The target is a fasciclin domain-containing protein from Betaproteobacteria. Its site is a patch of helices, strands and loops rich in valine, proline and threonine, and the binder is a nanobody that meets it with two loops, CDR2 and CDR3.

Target sequence: MSHWMKWIVAACTVTLLAACGGNDDDEPAAQPRNIVQTAQSDARFSILVEAVVAADLAGTLSAPGPFTVFAPTNDAFVALLAELGVTKEQLLADVPLLTKVLTYHVVPARVLKANVPVGTAIVSVEGGTFTVDAGLAITDQRARRASIVATDVLASNGVIHIVDKVILPAP

Starting nanobody sequence: QLQLVESGGGLVQAGGSMRLSCAASGFPEPIIMGWHRQAPGKQRELVAKILATYKKYDDSVKGRFTISRDNTKNTVYLQMNSLKVEDTAVYYCAATGSDGPYREEYWGQGTQVTVSS

Structure prediction before any mutation:
């Protein structure tokens, strides 16, 4: 079982494309993508996807849910890196912090825009809260504000709202 | 009819082991299940919670306690090993529902765990 067989086994993991990765290609149109697959299909969330994988949360966010994910864009993550004075690699290596921040963006319920409880605390998977005002601005636990720039991106296991800033739980 | 039923509590010697169980009935499928505890004179604190494969433990129990879940039975388990007197508390099962725009928490009646020296 030589060096060449290792590459064939790696090529055989391409069959995972038929099971998980090929939603944009020849897959039947009967099943919508879950939250993770939806984020993977959109280049604006490549850093978020890296973070989800680094925190070992892809399996959790692929579960039946329902979940609501407040998904920061790549620009939102770049701004966070500048704010913290760290590189992407440094952030992704701090798995405890990364998990805390990522689970703060996840609500274990389906919260459509129409059902956002304006001014009432929303409890995240992390356990920390945040509020959303009538103008779709989020106030996090550090009194920082983010804007929801797109709502109700539907997935098979929940809903995604796109945010322009990474929200942070209490220190 | 929404119920959480704990079992498995009791008296155990320090260094021993105990397994708690909590069955959820009347829920469609709770998203998060977990355990909290309240020691005498203290506030109720998270011990462990599970969401799919994601697990979170209080630092005081890491490496000694293991949370697991059987979704076919809507049952969560807490395996407690290397028990200490400080683990003495009432242990409460908790679950969240999947409905509505915000998380709801449901609690069991609690089960006493007493660790003797």
């Amino acid at each position: 079982m030589s060096h060449w067989m290792k590459w064939i086994v790696a090529a055989c993991t391409v069959t995972l494309l038929a099971a998980c990765g090929g939603n944009d290609d020849d897959e039947p149109a009967a099943q919508p993508r879950n939250i993770v697959q939806t984020a993977q299909s959109d280049a604006r969330f490549s850093i978020l996807v890296e973070a989800v994988v680094a925190a070992d949360l892809a399996g959790t966010l692929s579960a039946p849910g329902p979940f609501t994910v407040f998904a920061p864009t790549n620009d939102a993550f770049v701004a966070l890196l500048a704010e913290l004075g760290v590189t992407k690699e440094q952030l992704l290596a701090d798995v405890p912090l990364l998990t805390k921040v990522l689970t703060y963006h996840v609500v274990p319920a389906r919260v459509l825009k129409a059902n956002v409880p304006v001014g009432t605390a929303i409890v995240s998977v992390e356990g920390g809260t945040f509020t959303v005002d009538a103008g779709l601005a989020i106030t996090d636990q550090r009194a920082r504000r983010a804007s929801i720039v797109a709502t109700d991106v539907l997935a098979s296991n929940g809903v995604i709202h796109i945010v322009d800033k990474v929200i942070l739980p209490a220190p | 009819q929404l119920q959480l039923v704990e079992s498995g509590g009791g008296l155990v010697q320090a260094g021993g082991s105990m397994r708690l169980s909590c069955a959820a009935s009347g829920f469609p499928e709770p998203i998060i299940m977990g355990w909290h505890r309240q020691a005498p004179g203290k506030q109720r604190e998270l011990v462990a919670k599970i969401l799919a494969t994601y697990k979170k433990y209080d630092d005081s129990v890491k490496g000694r306690f293991t949370i697991s879940r059987d979704n076919t039975k809507n049952t969560v388990y807490l395996q407690m090993n290397s028990l200490k007197v400080e683990d003495t508390a009432v242990y409460y099962c908790a679950a969240t529902g999947s409905d509505g725009p915000y998380r709801e928490e449901y609690w069991g009646q609690g089960t006493q765990v007493t660790v003797s020296s």

Residues are numbered sequentially along each chain, not by an antibody scheme. All structures and outcomes here come from computation, not from experiment. Each design makes one or two changes to the baseline, which is the best nanobody so far, beginning with the starting sequence.

Problem: Binder Tyr54, in CDR2, lies against target Leu57, Thr60, Thr103 and Val125, and its backbone hydrogen-bonds to Thr60. Binder Arg103, in CDR3, touches target Pro108. What do Tyr54His and Arg103Phe do together?

Solution: Predicted binding is much weaker, and the nanobody cannot be placed reliably. The smaller, more polar histidine may cover the patch poorly, but either change could be responsible.

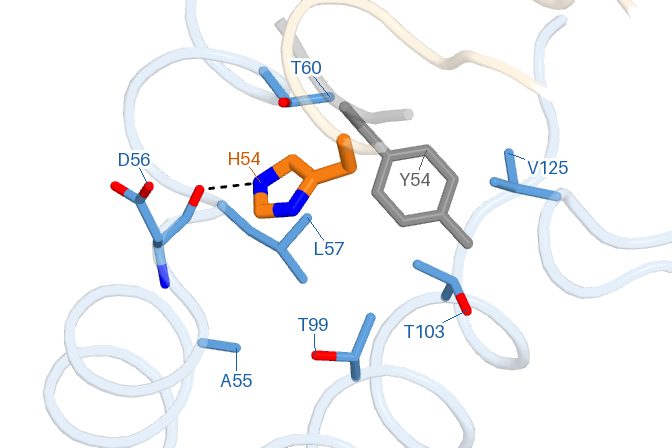
Tyr54His near target Leu57, Thr60, Thr103 and Val125, with the old side chain gray, the new one orange and target residues blue. Throughout, dashed lines are the polar contacts of just the one model drawn; the discussion ignores those that don't recur across predictions.

Problem: Binder Ser98, in CDR3, makes no consistent contact with the target. How does Ser98Leu fare?

Solution: It brings a large predicted loss, with no dependable model of the complex. The contacts do not explain this, though a bulky leucine might alter the loop's shape.

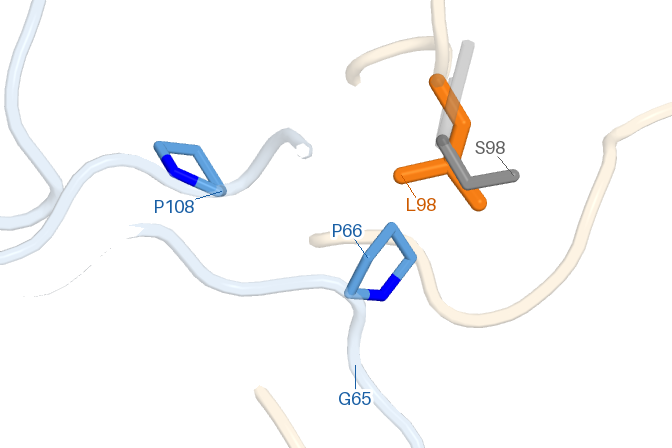
Ser98Leu laid onto the baseline pose, near target Gly65, Pro66 and Pro108.

Problem: Binder Leu51, in CDR2, nestles against target Thr60, Phe67 and Val125. What follows from Leu51Asn?

Solution: The change is predicted to be very harmful, and no clear binding arrangement remains. Asparagine is close to leucine in size, so its polar amide is probably a poor match for this largely nonpolar surface.

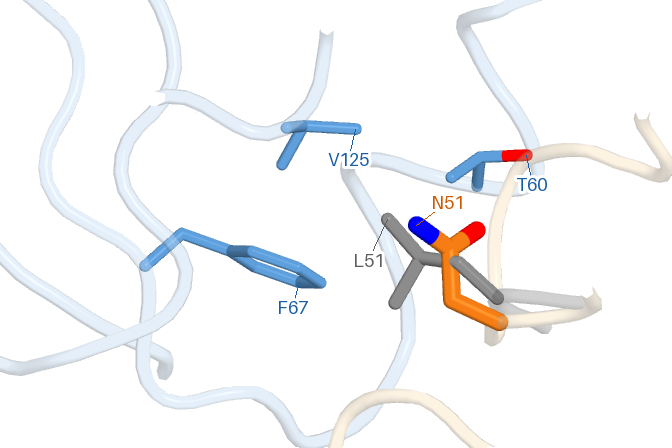
Leu51Asn laid onto the baseline pose, beside target Thr60, Phe67 and Val125.

Problem: Binder Tyr54 covers the patch around target Leu57, while binder Pro101, in CDR3, touches target Val111. What happens with Tyr54Lys and Pro101Tyr?

Solution: The pair is predicted to impair binding severely, leaving the nanobody's position uncertain. Lysine puts a charge where a ring lay, and removing proline may loosen CDR3, but their effects cannot be separated.

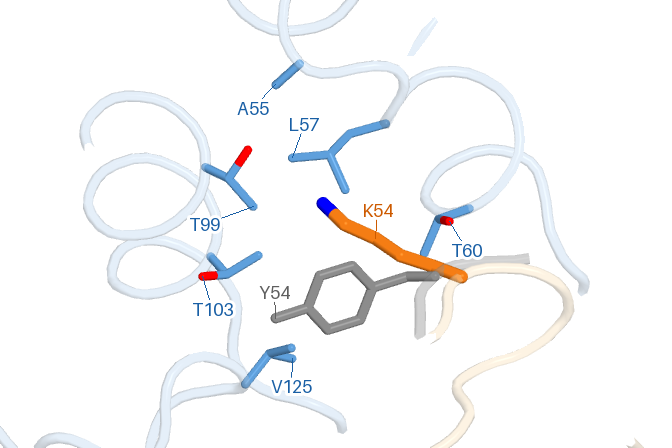
Tyr54Lys laid onto the baseline pose, among target Leu57, Thr60, Thr103 and Val125.

Problem: Binder Ala52, in CDR2, rests on target Thr60. What does adding a hydroxyl through Ala52Ser do?

Solution: Predicted binding is far weaker, and the model settles on no convincing placement. The hydroxyl may be crowded, or may shed water without finding a hydrogen-bond partner.

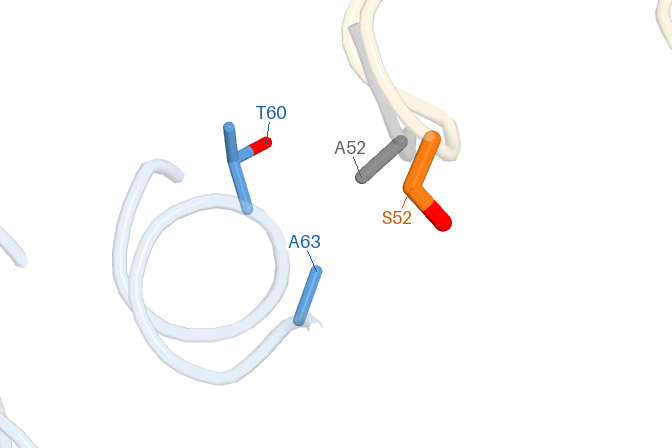
Ala52Ser laid onto the baseline pose, next to target Thr60 and Ala63.

Problem: Binder Lys49, in CDR2, hydrogen-bonds to the backbone of target Val125. How does Lys49Leu compare?

Solution: The result is a large predicted loss, without a trustworthy bound structure. Leucine's side chain cannot donate a hydrogen bond, so the change probably removes a polar anchor.

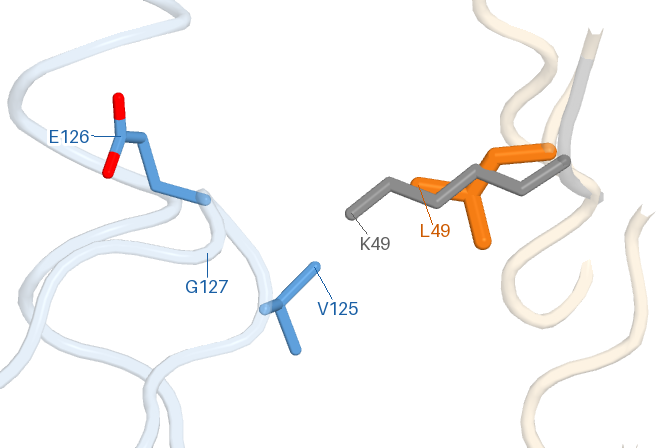
Lys49Leu laid onto the baseline pose, by target Val125, Glu126 and Gly127.

Problem: Binder Ile31, in CDR1, has no regular target contact, and binder Arg103 leans on target Pro108. What comes of Ile31Asn with Arg103Pro?

Solution: Together they give a predicted gain, and this design becomes the baseline. Binder Pro103 touches target Val107 as well as Pro108, while binder Asn31 finds no lasting partner. Proline's compact ring may suit this nonpolar stretch and steady CDR3, although the design isolates neither change.

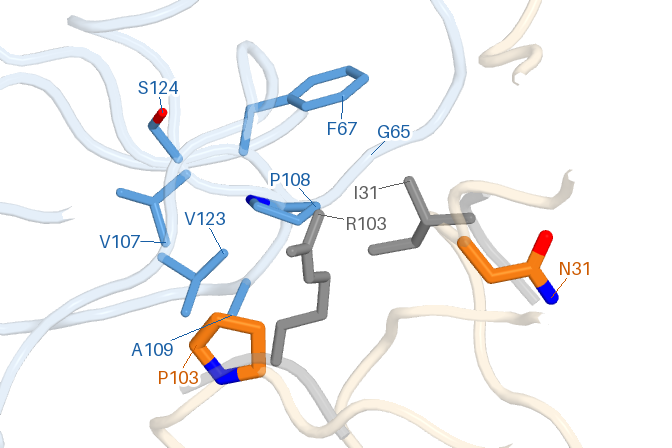
Arg103Pro and Ile31Asn, with target Gly65, Phe67, Val107 and Pro108.

Problem: In the new baseline, binder Leu51 still meets target Thr60, Phe67 and Val125. What is the effect of Leu51Thr?

Solution: It is predicted to impair binding greatly, and the complex cannot be modelled with confidence. Threonine is shorter and more polar, and likely fails to fill the space that leucine occupies.

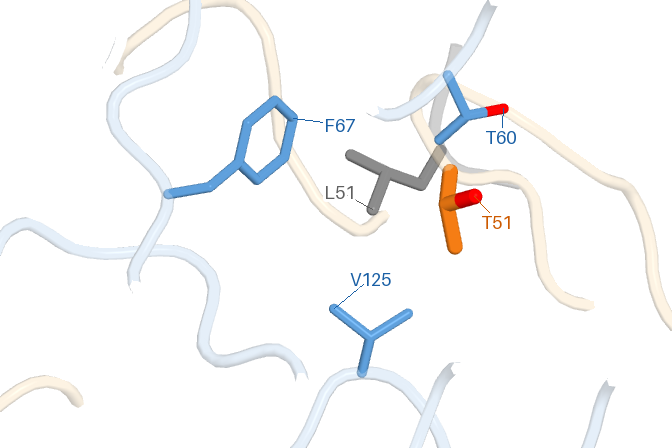
Leu51Thr laid onto the baseline pose, beside target Thr60, Phe67 and Val125.

Problem: Binder Tyr54 now reaches target Thr99 along with its earlier partners, and binder Pro103 sits on target Val107 and Pro108. How do Tyr54His and Pro103Ser fare?

Solution: Predicted binding is much weaker, with no reliable placement. Both changes give up nonpolar surface, which may be the cause. Histidine at position 54 again comes with a second change, so its own share is unknown.

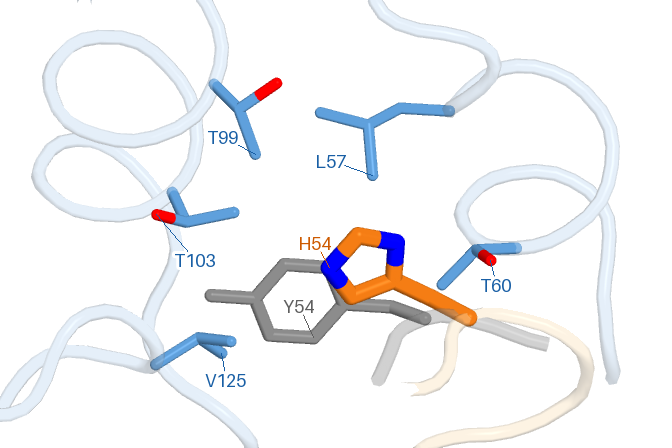
Tyr54His among target Leu57, Thr60, Thr99, Thr103 and Val125.

Problem: Binder Tyr54 spans target Leu57, Thr60, Thr99, Thr103 and Val125. What happens with the nonpolar replacement Tyr54Leu?

Solution: A large predicted loss follows. Binder Leu54 touches only target Leu57, which suggests that nonpolar character is not enough without the reach and breadth of tyrosine's ring.

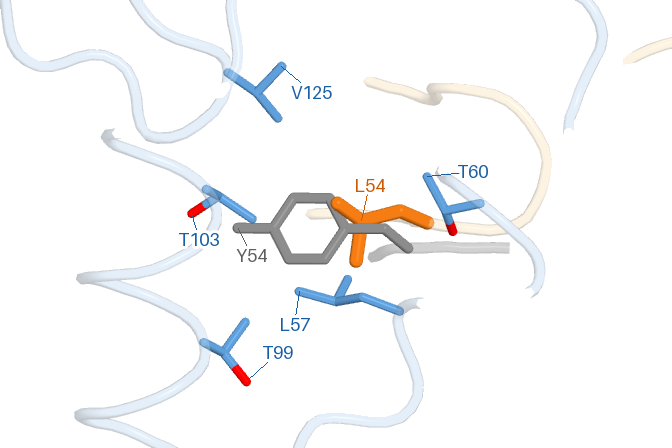
Tyr54Leu with target Leu57, Thr60, Thr99, Thr103 and Val125.

Problem: Binder Tyr54 presents both a ring and a hydroxyl to that same target patch. What does Tyr54Ser, with a hydroxyl on a short side chain, do?

Solution: This is predicted to be very harmful, and no well-defined complex emerges. Serine presumably can neither cover the patch nor place its hydroxyl where tyrosine's lies.

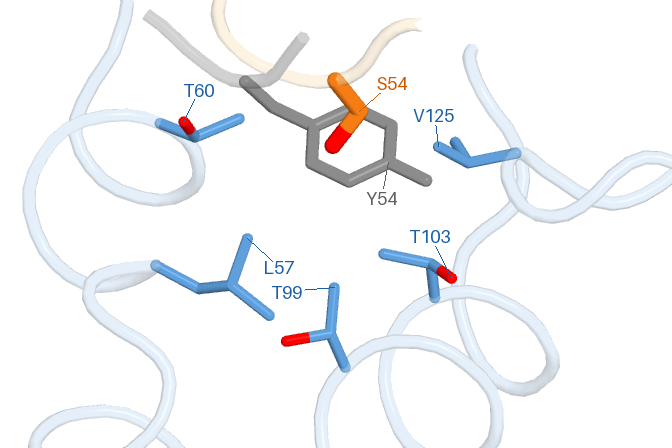
Tyr54Ser facing target Leu57, Thr60, Thr99, Thr103 and Val125.

Problem: Binder Tyr102, in CDR3, lies against target Pro117. How does Tyr102Leu compare?

Solution: It is predicted to improve binding and joins the baseline. Binder Leu102 still touches target Pro117, so this contact needs no aromatic ring. Leucine may fit more easily, but the unchanged partner leaves the gain unexplained.

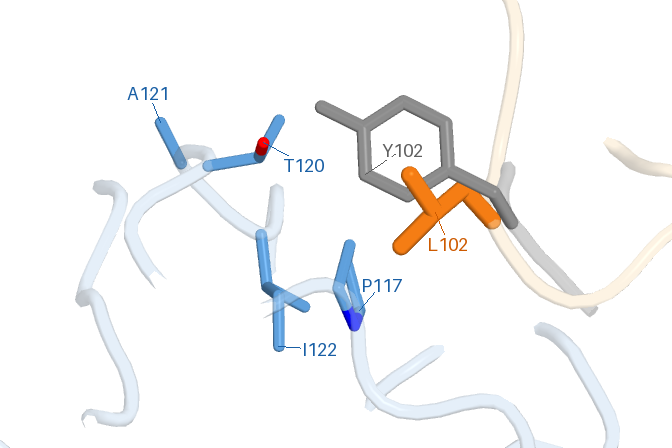
Tyr102Leu near target Pro117, Thr120, Ala121 and Ile122.

Problem: In this baseline, binder Asn31 hydrogen-bonds to the backbone of target Pro66 and Pro108 and also rests against Pro108. What does Asn31Ile, a return to the starting residue, do?

Solution: Predicted binding is stronger, and the change is carried forward. Binder Ile31 lies on target Gly65, Pro66 and Pro108, and elsewhere binder Lys56 gains a hydrogen bond to the backbone of target Glu126. Nonpolar contact with the proline rings may be worth more than asparagine's hydrogen bonds, which compete with water.

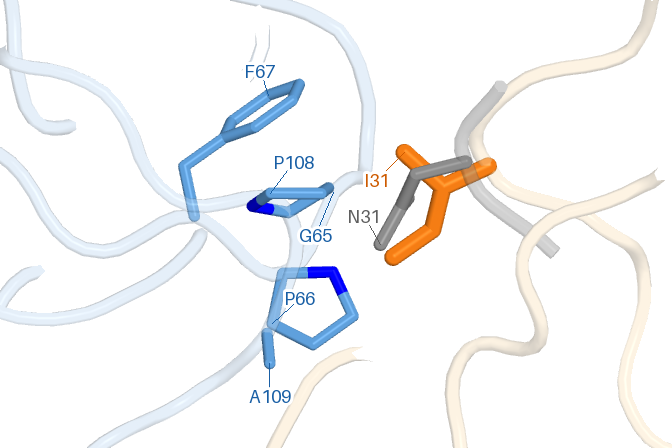
Asn31Ile beside target Gly65, Pro66 and Pro108.

Problem: Binder Tyr54 continues to cover target Leu57, Thr60, Thr99, Thr103 and Val125. What is the outcome of Tyr54Gly?

Solution: The predicted loss is large, and the nanobody has no clear position on the target. Glycine removes the whole side chain and may also make CDR2 more flexible.

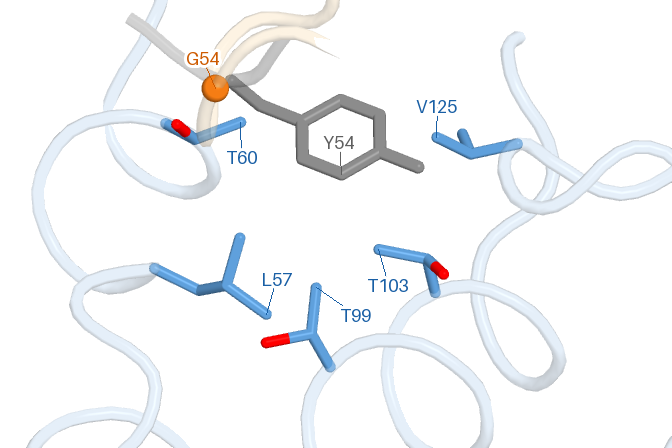
Tyr54Gly laid onto the baseline pose, with target Leu57, Thr60, Thr99, Thr103 and Val125.

Problem: Binder Ile31 touches target Gly65, Pro66 and Pro108, and binder Leu51 touches target Thr60, Phe67 and Val125. What do Ile31Leu and Leu51Ala do together?

Solution: They are predicted to impair binding severely, and the bound arrangement is uncertain. A gap left by alanine would fit the other results at position 51, but the different branching at position 31 could also contribute.

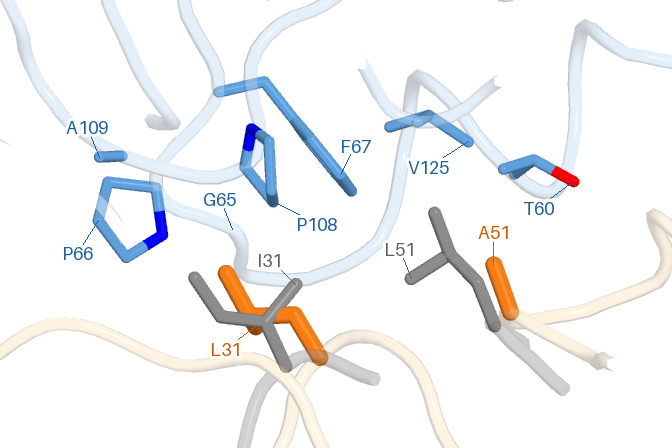
Ile31Leu and Leu51Ala, with target Thr60, Pro66, Phe67, Pro108 and Val125.

Problem: Binder Leu51 sits among target Thr60, Phe67 and Val125. How does a larger side chain fare in Leu51Tyr?

Solution: Predicted binding is far weaker. The nanobody adopts a different pose, in which its Tyr51 touches target Gln40, Ser46, Val49 and Glu50 and hydrogen-bonds to the Gln40 backbone. Tyrosine is probably too bulky for the original space.

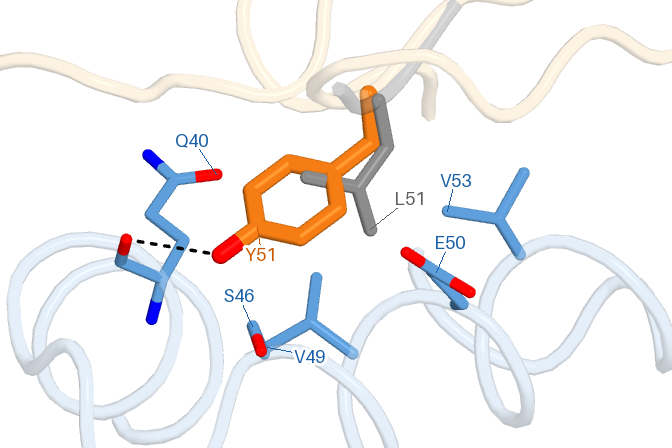
Leu51Tyr with the baseline binder laid onto the new pose, near target Gln40, Ser46, Val49 and Glu50.

Problem: Binder Pro103 now lies along target Val107, Pro108 and Ala109. What results from Pro103Leu?

Solution: The change is predicted to be very harmful. Binder Leu103 keeps target Pro108 and reaches Val123, but leaves Val107 and Ala109. Elsewhere, binder Ile31 loses target Gly65, binder Thr96 loses target Pro108, and binder Lys56 loses its hydrogen bond to the target Glu126 backbone. Such scattered losses suggest that proline holds CDR3 in a shape that helps seat the whole nanobody.

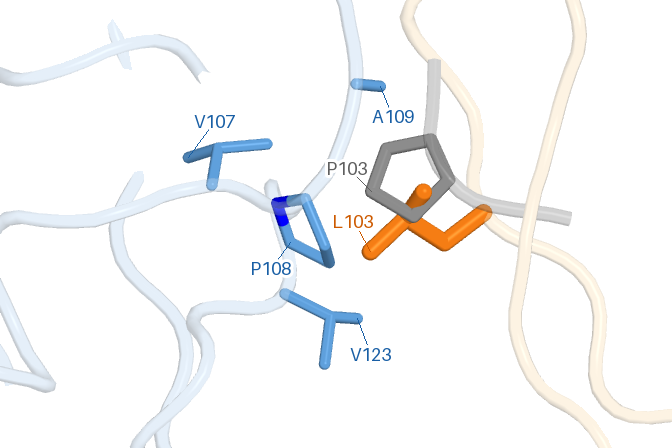
Pro103Leu beside target Val107, Pro108, Ala109 and Val123.

The best design of the series is the baseline reached with Asn31Ile. It differs from the start only by Tyr102Leu and Arg103Pro, yet its predicted binding is much stronger, and its interface is modelled with confidence.

Best nanobody sequence: QLQLVESGGGLVQAGGSMRLSCAASGFPEPIIMGWHRQAPGKQRELVAKILATYKKYDDSVKGRFTISRDNTKNTVYLQMNSLKVEDTAVYYCAATGSDGPLPEEYWGQGTQVTVSS

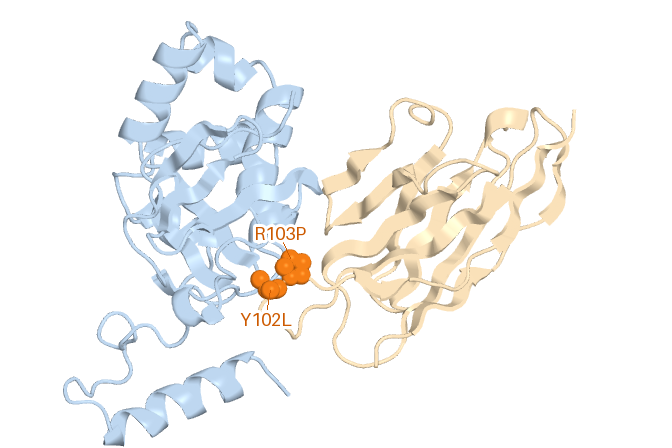
The whole final complex, with the target pale blue, the binder pale orange and the side chains that differ from the start as orange spheres.

What does this target want from a binder? The predictions favor a closely fitted CDR2 over target Leu57, Thr60, Phe67 and Val125. Binder position 54 does best with tyrosine's broad ring, position 51 with the medium-sized, nonpolar leucine, and position 52 with alanine rather than serine. Polar contacts border this core. Binder Lys49 hydrogen-bonds to the backbone of target Val125 and Glu126, binder Thr53 hydrogen-bonds to target Thr60, and binder Lys56 forms a salt bridge with target Glu126, although only Lys49 is tested among these.

Along the target's proline-bearing loops, the predictions favor nonpolar side chains of modest size: binder Ile31 against target Pro66 and Pro108, binder Leu102 against target Val111 and Pro117, and a rigid binder Pro103 along target Val107 to Ala109. They disfavor shrinking binder Tyr54, putting a polar or bulkier residue at position 51, and placing leucine at position 49, 98 or 103. The modelled preference is thus for nonpolar groups of the right shape in particular places, with the neighboring hydrogen bonds preserved.